# An antibody Fv against a UPF0033 domain protein

The binder covers a largely helical surface of a UPF0033 domain-containing protein from unclassified Desulfobacteraceae. Two tryptophans, a proline and a leucine form a hydrophobic patch, flanked by basic residues on one side and acidic ones on the other.

Target: MKRLEDAEKKSDRVLDLRGWSCPWCILKAKSLLLRMSKGQILEVLSTDPEAQINFPLILKKSKDRVIKVEQHKEYFHLFLLRG

Starting Fv: VH: EVQLVQSGAEVKKPGASVKVSCKASGYTFTLYAIYWVRQAPGQGLEWIGEINARRGSTNFNEKFKSRATLTVDTSTSTAYLELSSLRSEDTAVYYCARPGIHYYWGQGTLVTVSS VL: DIQMTQSPSSLSASVGDRVTITCKASQNIIDNLAWFQQKPGKAPKGLIYSADILESGVPSRFSGSGSGTDFTLTISSLQPEDFATYYCQQYERFPLTFGQGTKVEIK

HC and LC denote the binder's heavy and light chains, numbered sequentially along each sequence shown. Structures and effects on binding are all computed, not measured, and reflect a structure prediction model's assessment of the interface. Each step is compared with the baseline, the best design up to that point.

## Around target W24

Step 1, LC Y91F, is predicted to diminish binding. In CDR-L3, Y91 lies against target W24 and K28 and forms a backbone hydrogen bond with K28. Phenylalanine lacks only the hydroxyl, yet the complex can no longer be modelled reliably. The hydroxyl may matter, though the contacts do not show how.

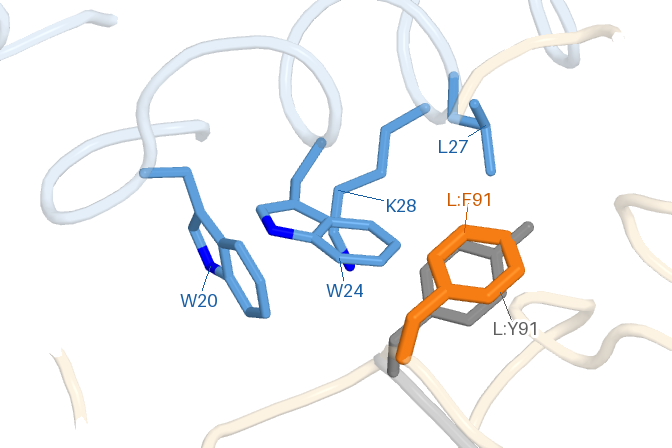
LC Y91F near target W20, W24, L27 and K28, with the old side chain gray, the new one orange and target residues blue. Here and below, any dashes link polar atoms that lie close in one sampled model; the text goes by what most predictions agree on, which may be fewer bonds.

In step 2, HC Y35H is also predicted to diminish binding. This CDR-H1 tyrosine rests on target W24, and with histidine no dependable binding arrangement emerges. The polar imidazole may be a poor neighbour for the indole.

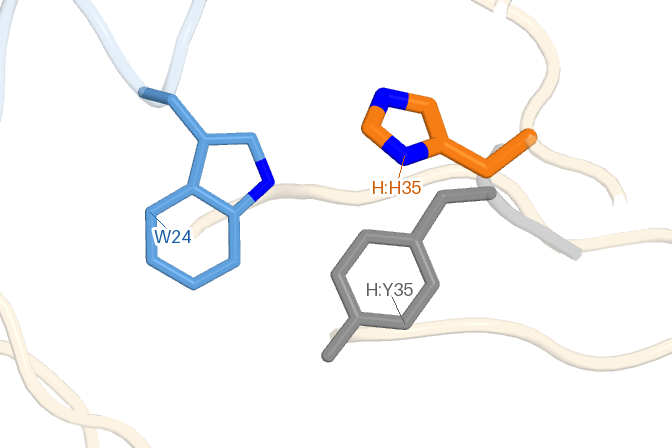
HC Y35H beside target W24.

Step 3, HC Y35T, leaves predicted binding about the same. Threonine makes no consistent contact with the target, so the tyrosine's packing on W24 seems dispensable, and its loss alone is unlikely to explain the histidine result. The starting design remains the baseline.

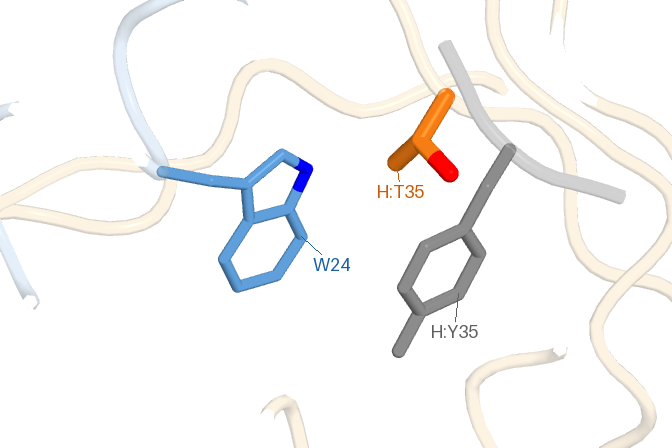
HC Y35T beside target W24.

## The light-chain loops and CDR-H1

Step 4 combines LC N32Y/F94Y and is predicted to boost binding. In CDR-L1, N32 only grazes target K28, whereas Y32 packs against K28 and S31. An aromatic ring is a plausible partner for the long aliphatic stem of a lysine. LC 94 contacts target W20 with either ring, and LC E92 loses its salt bridge to K28. This step alone cannot separate the two substitutions, and both enter the baseline.

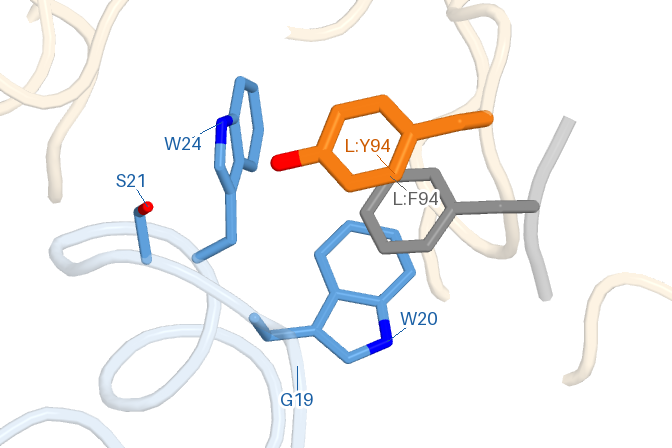
LC F94Y near target G19, W20, S21 and W24.

HC A33G, step 5, is predicted to diminish binding. A33 forms a backbone-to-backbone hydrogen bond with target C22, while glycine only brushes C22 and P23. HC Y32 shifts from target P23 to I58, HC L31 picks up target N54 and L57, and HC N52 loses its hydrogen bond to target S21. Glycine's flexibility probably lets CDR-H1 slip out of register.

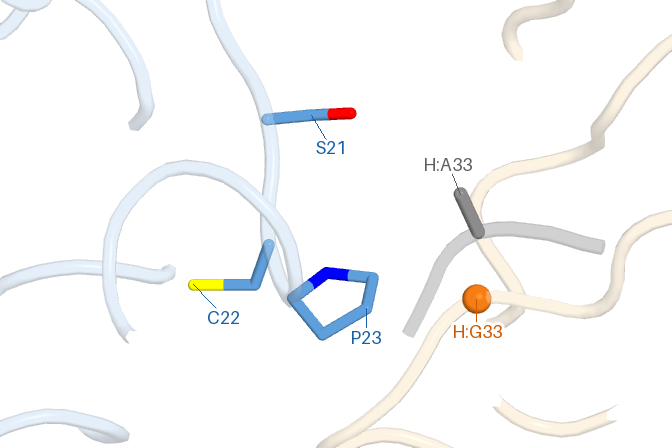
HC A33G near target S21, C22 and P23.

For step 6, HC Y32V, the prediction is a large boost in binding. Both side chains pack on target P23, and the only other contact change is that HC Y103 leaves target W24. The contacts do not explain the gain, although compact valine may sit more easily against the proline. V32 joins the baseline.

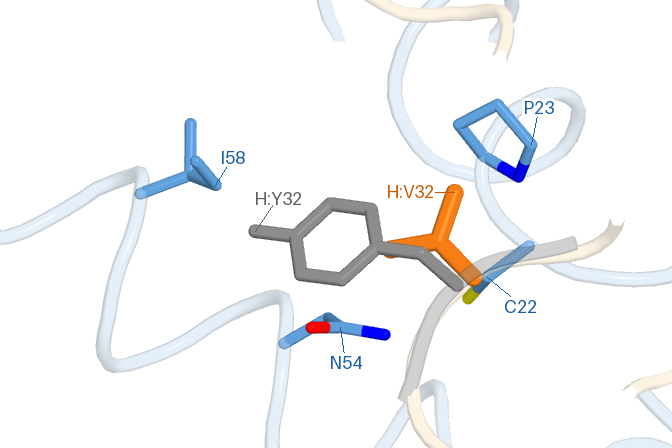
HC Y32V near target C22, P23, N54 and I58.

Step 7, the reversion LC Y94F, makes little difference to predicted binding. Either ring lies on target W20, so the hydroxyl appears unimportant, which points to LC N32Y as the likely source of the gain in step 4. The baseline keeps Y94.

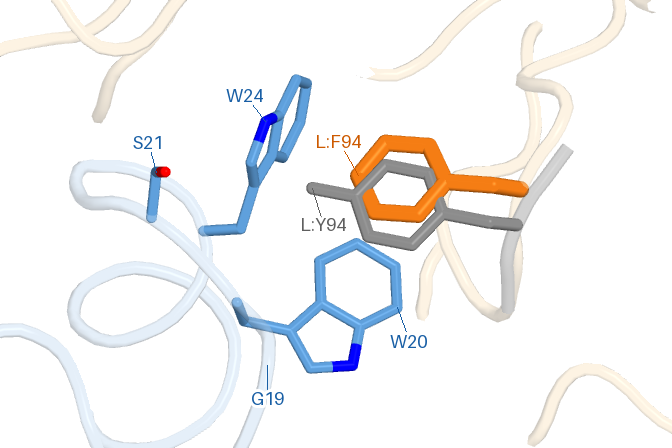
LC Y94F near target G19, W20, S21 and W24.

LC Y91I, in step 8, is predicted to diminish binding sharply. In this baseline Y91 spans target W24, L27 and K28. Isoleucine keeps the W24 contact and the backbone hydrogen bond to K28 but no longer packs on L27 or K28. Hydrophobicity without the tyrosine's reach seems insufficient.

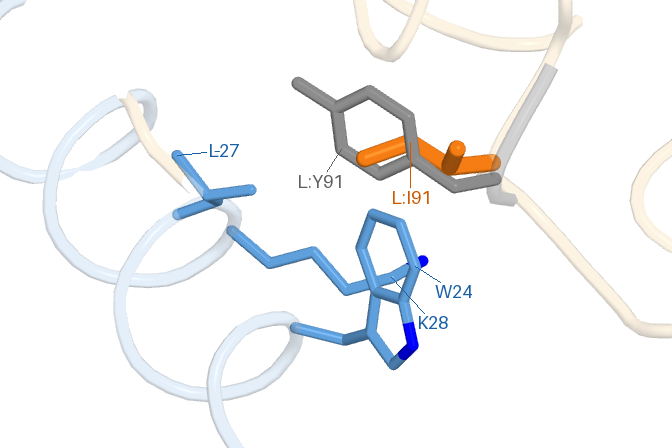
LC Y91I near target W24, L27 and K28.

Step 9 pairs HC V32Y with LC Y32D and is predicted to diminish binding greatly. The baseline residues pack on target P23 and K28 respectively, and the variant cannot be placed on the target with confidence. Aspartate could in principle pair with the lysine, but two earlier changes are undone at once and their effects cannot be separated.

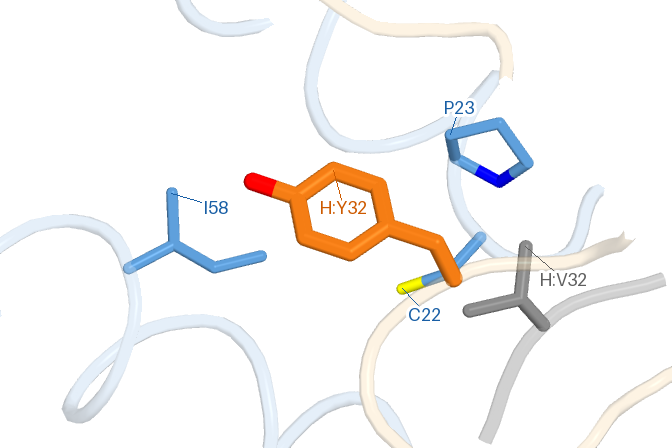
HC V32Y near target C22, P23 and I58.

In step 10, HC A33V is predicted to boost binding. The backbone hydrogen bond to target C22 persists, and no new contact appears. Across glycine, alanine and valine, the results suggest that restricting the backbone helps hold this bond in place, as a β-branched residue would. V33 is carried forward.

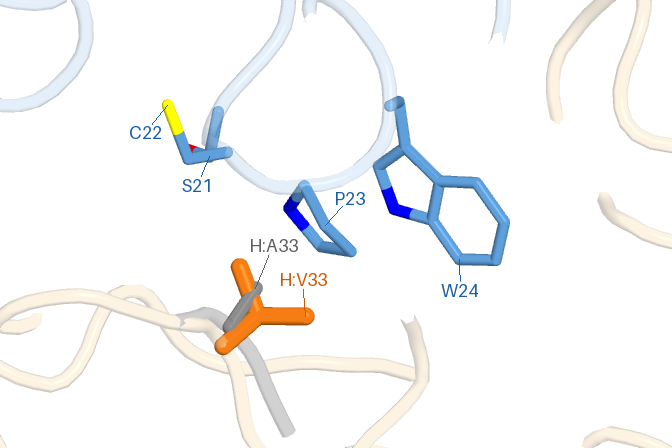
HC A33V near target S21, C22, P23 and W24.

Step 11, HC V32Y with LC Y91V, is predicted to diminish binding severely. Like isoleucine, LC V91 retains target W24 and the backbone bond to K28 while giving up packing on L27 and K28. HC Y32 still meets target P23, and HC V33 gains P23 and W24, but HC L31 loses its packing on target I53 and its backbone hydrogen bond to N54. Given steps 6 and 8, both substitutions may contribute.

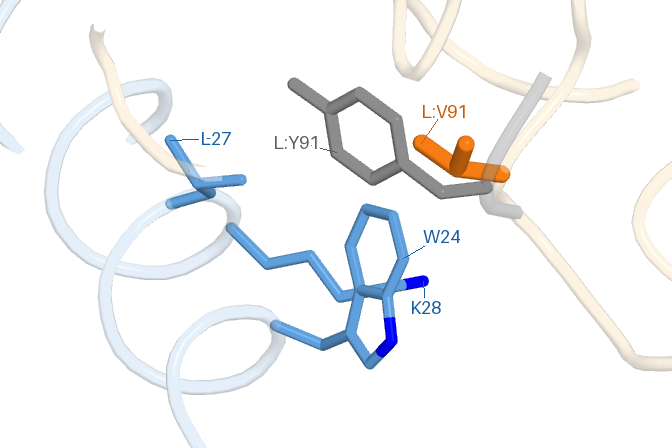
LC Y91V near target W24, L27 and K28.

## Beside target W20 and L27

Predicted binding is essentially unchanged by step 12, LC R93K. Both basic side chains sit at the fringe of target W20, with little contact to gain or lose. R93 stays.

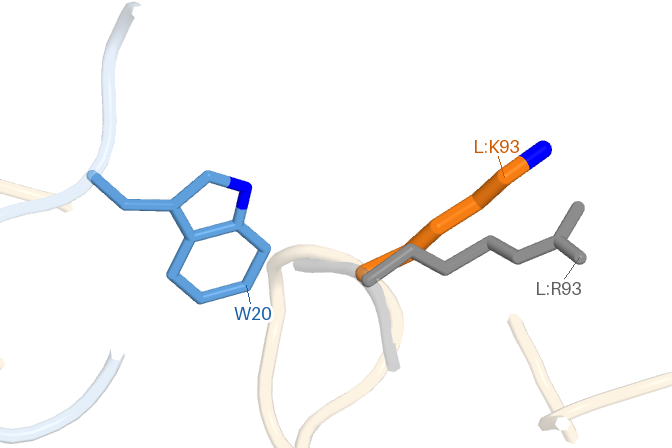
LC R93K beside target W20.

Step 13, HC G100S with LC Y49K, is predicted to diminish binding markedly. HC 100, in CDR-H3, only skims target P23 and L27 before and after. Framework position LC 49 still contacts L27, but LC Y91 loses that leucine and HC L31 loses target I53 and N54. Lysine may be unwelcome beside L27 and the nearby target K30, or serine may distort CDR-H3; neither is tested alone.

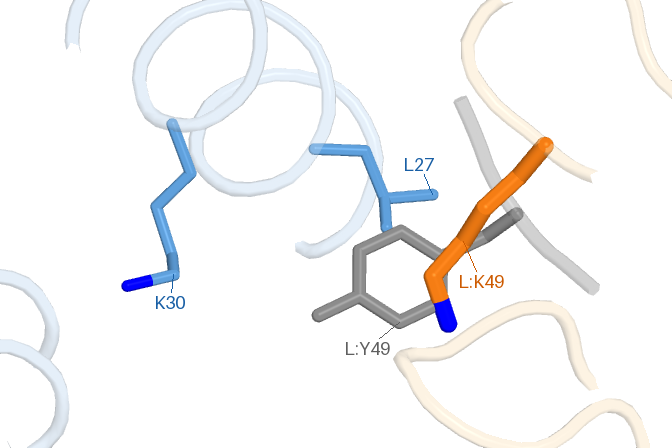
LC Y49K near target L27 and K30.

## The acidic edge and the two tryptophans

HC R55T, step 14, is predicted to diminish binding. In the baseline this CDR-H2 arginine forms a salt bridge with target D48. Threonine is short and neutral and has no lasting target contact. HC E50 gains packing on target W24, which apparently does not make up for the lost charge pair.

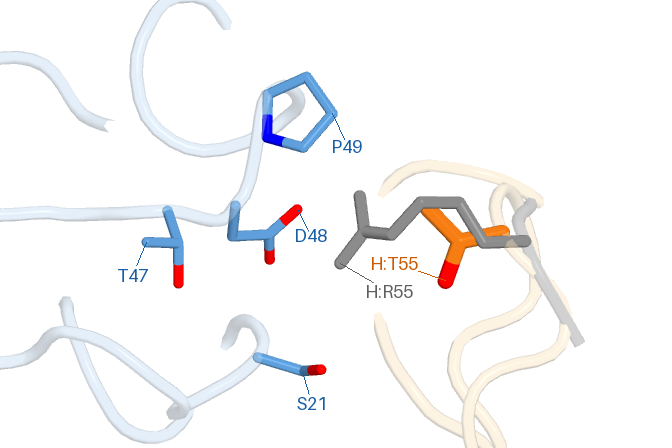
HC R55T near target S21, T47, D48 and P49.

With step 15, HC Y35R, binding is predicted to diminish steeply. Tyrosine packs on target W24, whereas the arginine variant yields no trustworthy complex. Since threonine was tolerated earlier and histidine was not, the site may accept a small residue more readily than a bulky one that can carry positive charge.

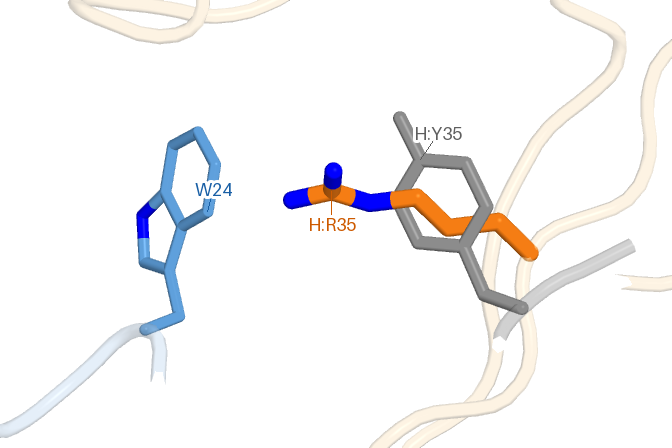
HC Y35R beside target W24.

Step 16, HC Y35F/N52L, is predicted to diminish binding greatly. F35 still packs on target W24. L52 cannot replace the asparagine's hydrogen bond to target S21 and only skirts S21, C22, D48 and E50, while HC R55 gains packing on target P49. A nonpolar residue in this polar corner is the likelier cause, but the pair is not separated.

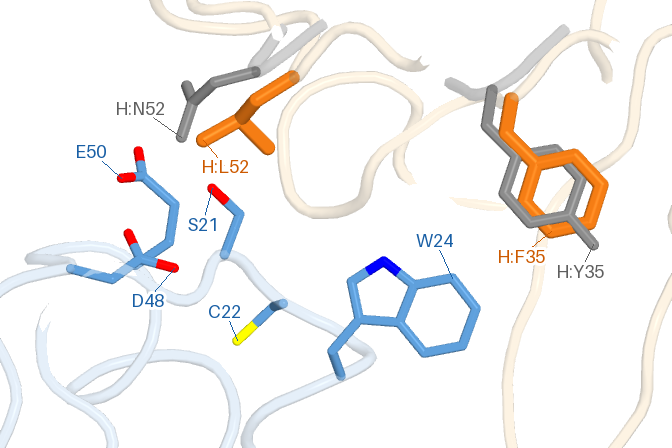
HC Y35F/N52L near target S21, C22, W24, D48 and E50.

Step 17, LC R93S, has no appreciable effect on predicted binding. Serine is as peripheral to target W20 as arginine, so neither length nor charge seems to matter here. The baseline is unchanged.

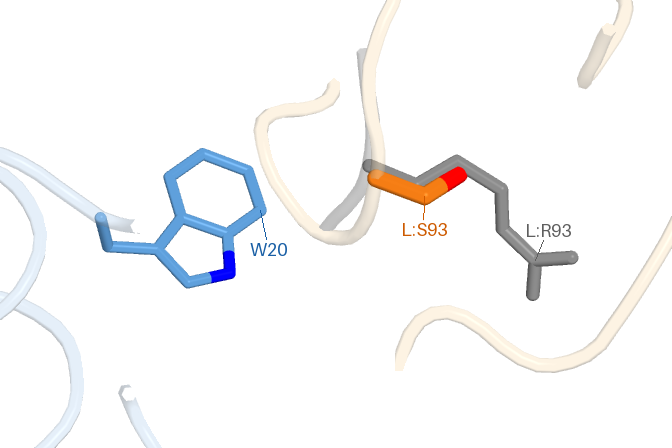
LC R93S beside target W20.

## The resulting interface

The best design is the baseline from step 10, carrying HC Y32V/A33V and LC N32Y/F94Y. It is predicted to bind far better than the starting Fv, with moderate confidence in the modelled interface.

Final Fv: VH: EVQLVQSGAEVKKPGASVKVSCKASGYTFTLVVIYWVRQAPGQGLEWIGEINARRGSTNFNEKFKSRATLTVDTSTSTAYLELSSLRSEDTAVYYCARPGIHYYWGQGTLVTVSS VL: DIQMTQSPSSLSASVGDRVTITCKASQNIIDYLAWFQQKPGKAPKGLIYSADILESGVPSRFSGSGSGTDFTLTISSLQPEDFATYYCQQYERYPLTFGQGTKVEIK

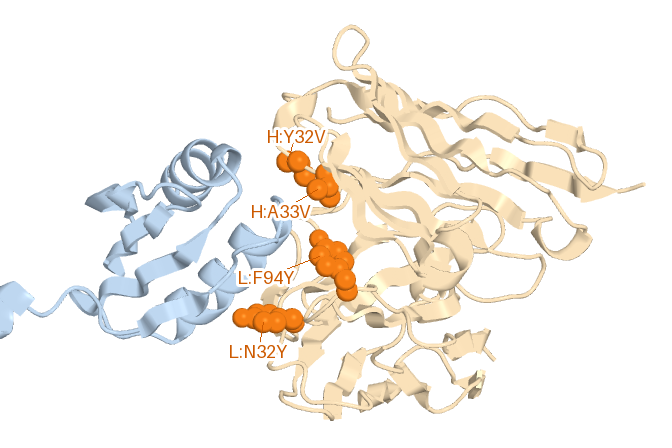
The final complex, with the target pale blue, the binder pale orange and side chains that differ from the start shown as orange spheres.

## What this target wants from a binder

The predictions favor valines at HC 32 and 33, one against target P23 and the other hydrogen-bonding through its backbone to C22. They favor tyrosine at LC 91 across target W24, L27 and K28, and probably another at LC 32 against K28. At the acidic edge, arginine at HC 55 pairs with target D48. HC N52 on target S21 and LC Y49 on L27 look worth keeping, though each is changed only alongside another substitution.

There is latitude at LC 93, between phenylalanine and tyrosine at LC 94, and for threonine at HC 35. The predictions disfavor tyrosine at HC 32, glycine at HC 33, histidine or arginine at HC 35, threonine at HC 55, and replacing LC Y91, even with phenylalanine.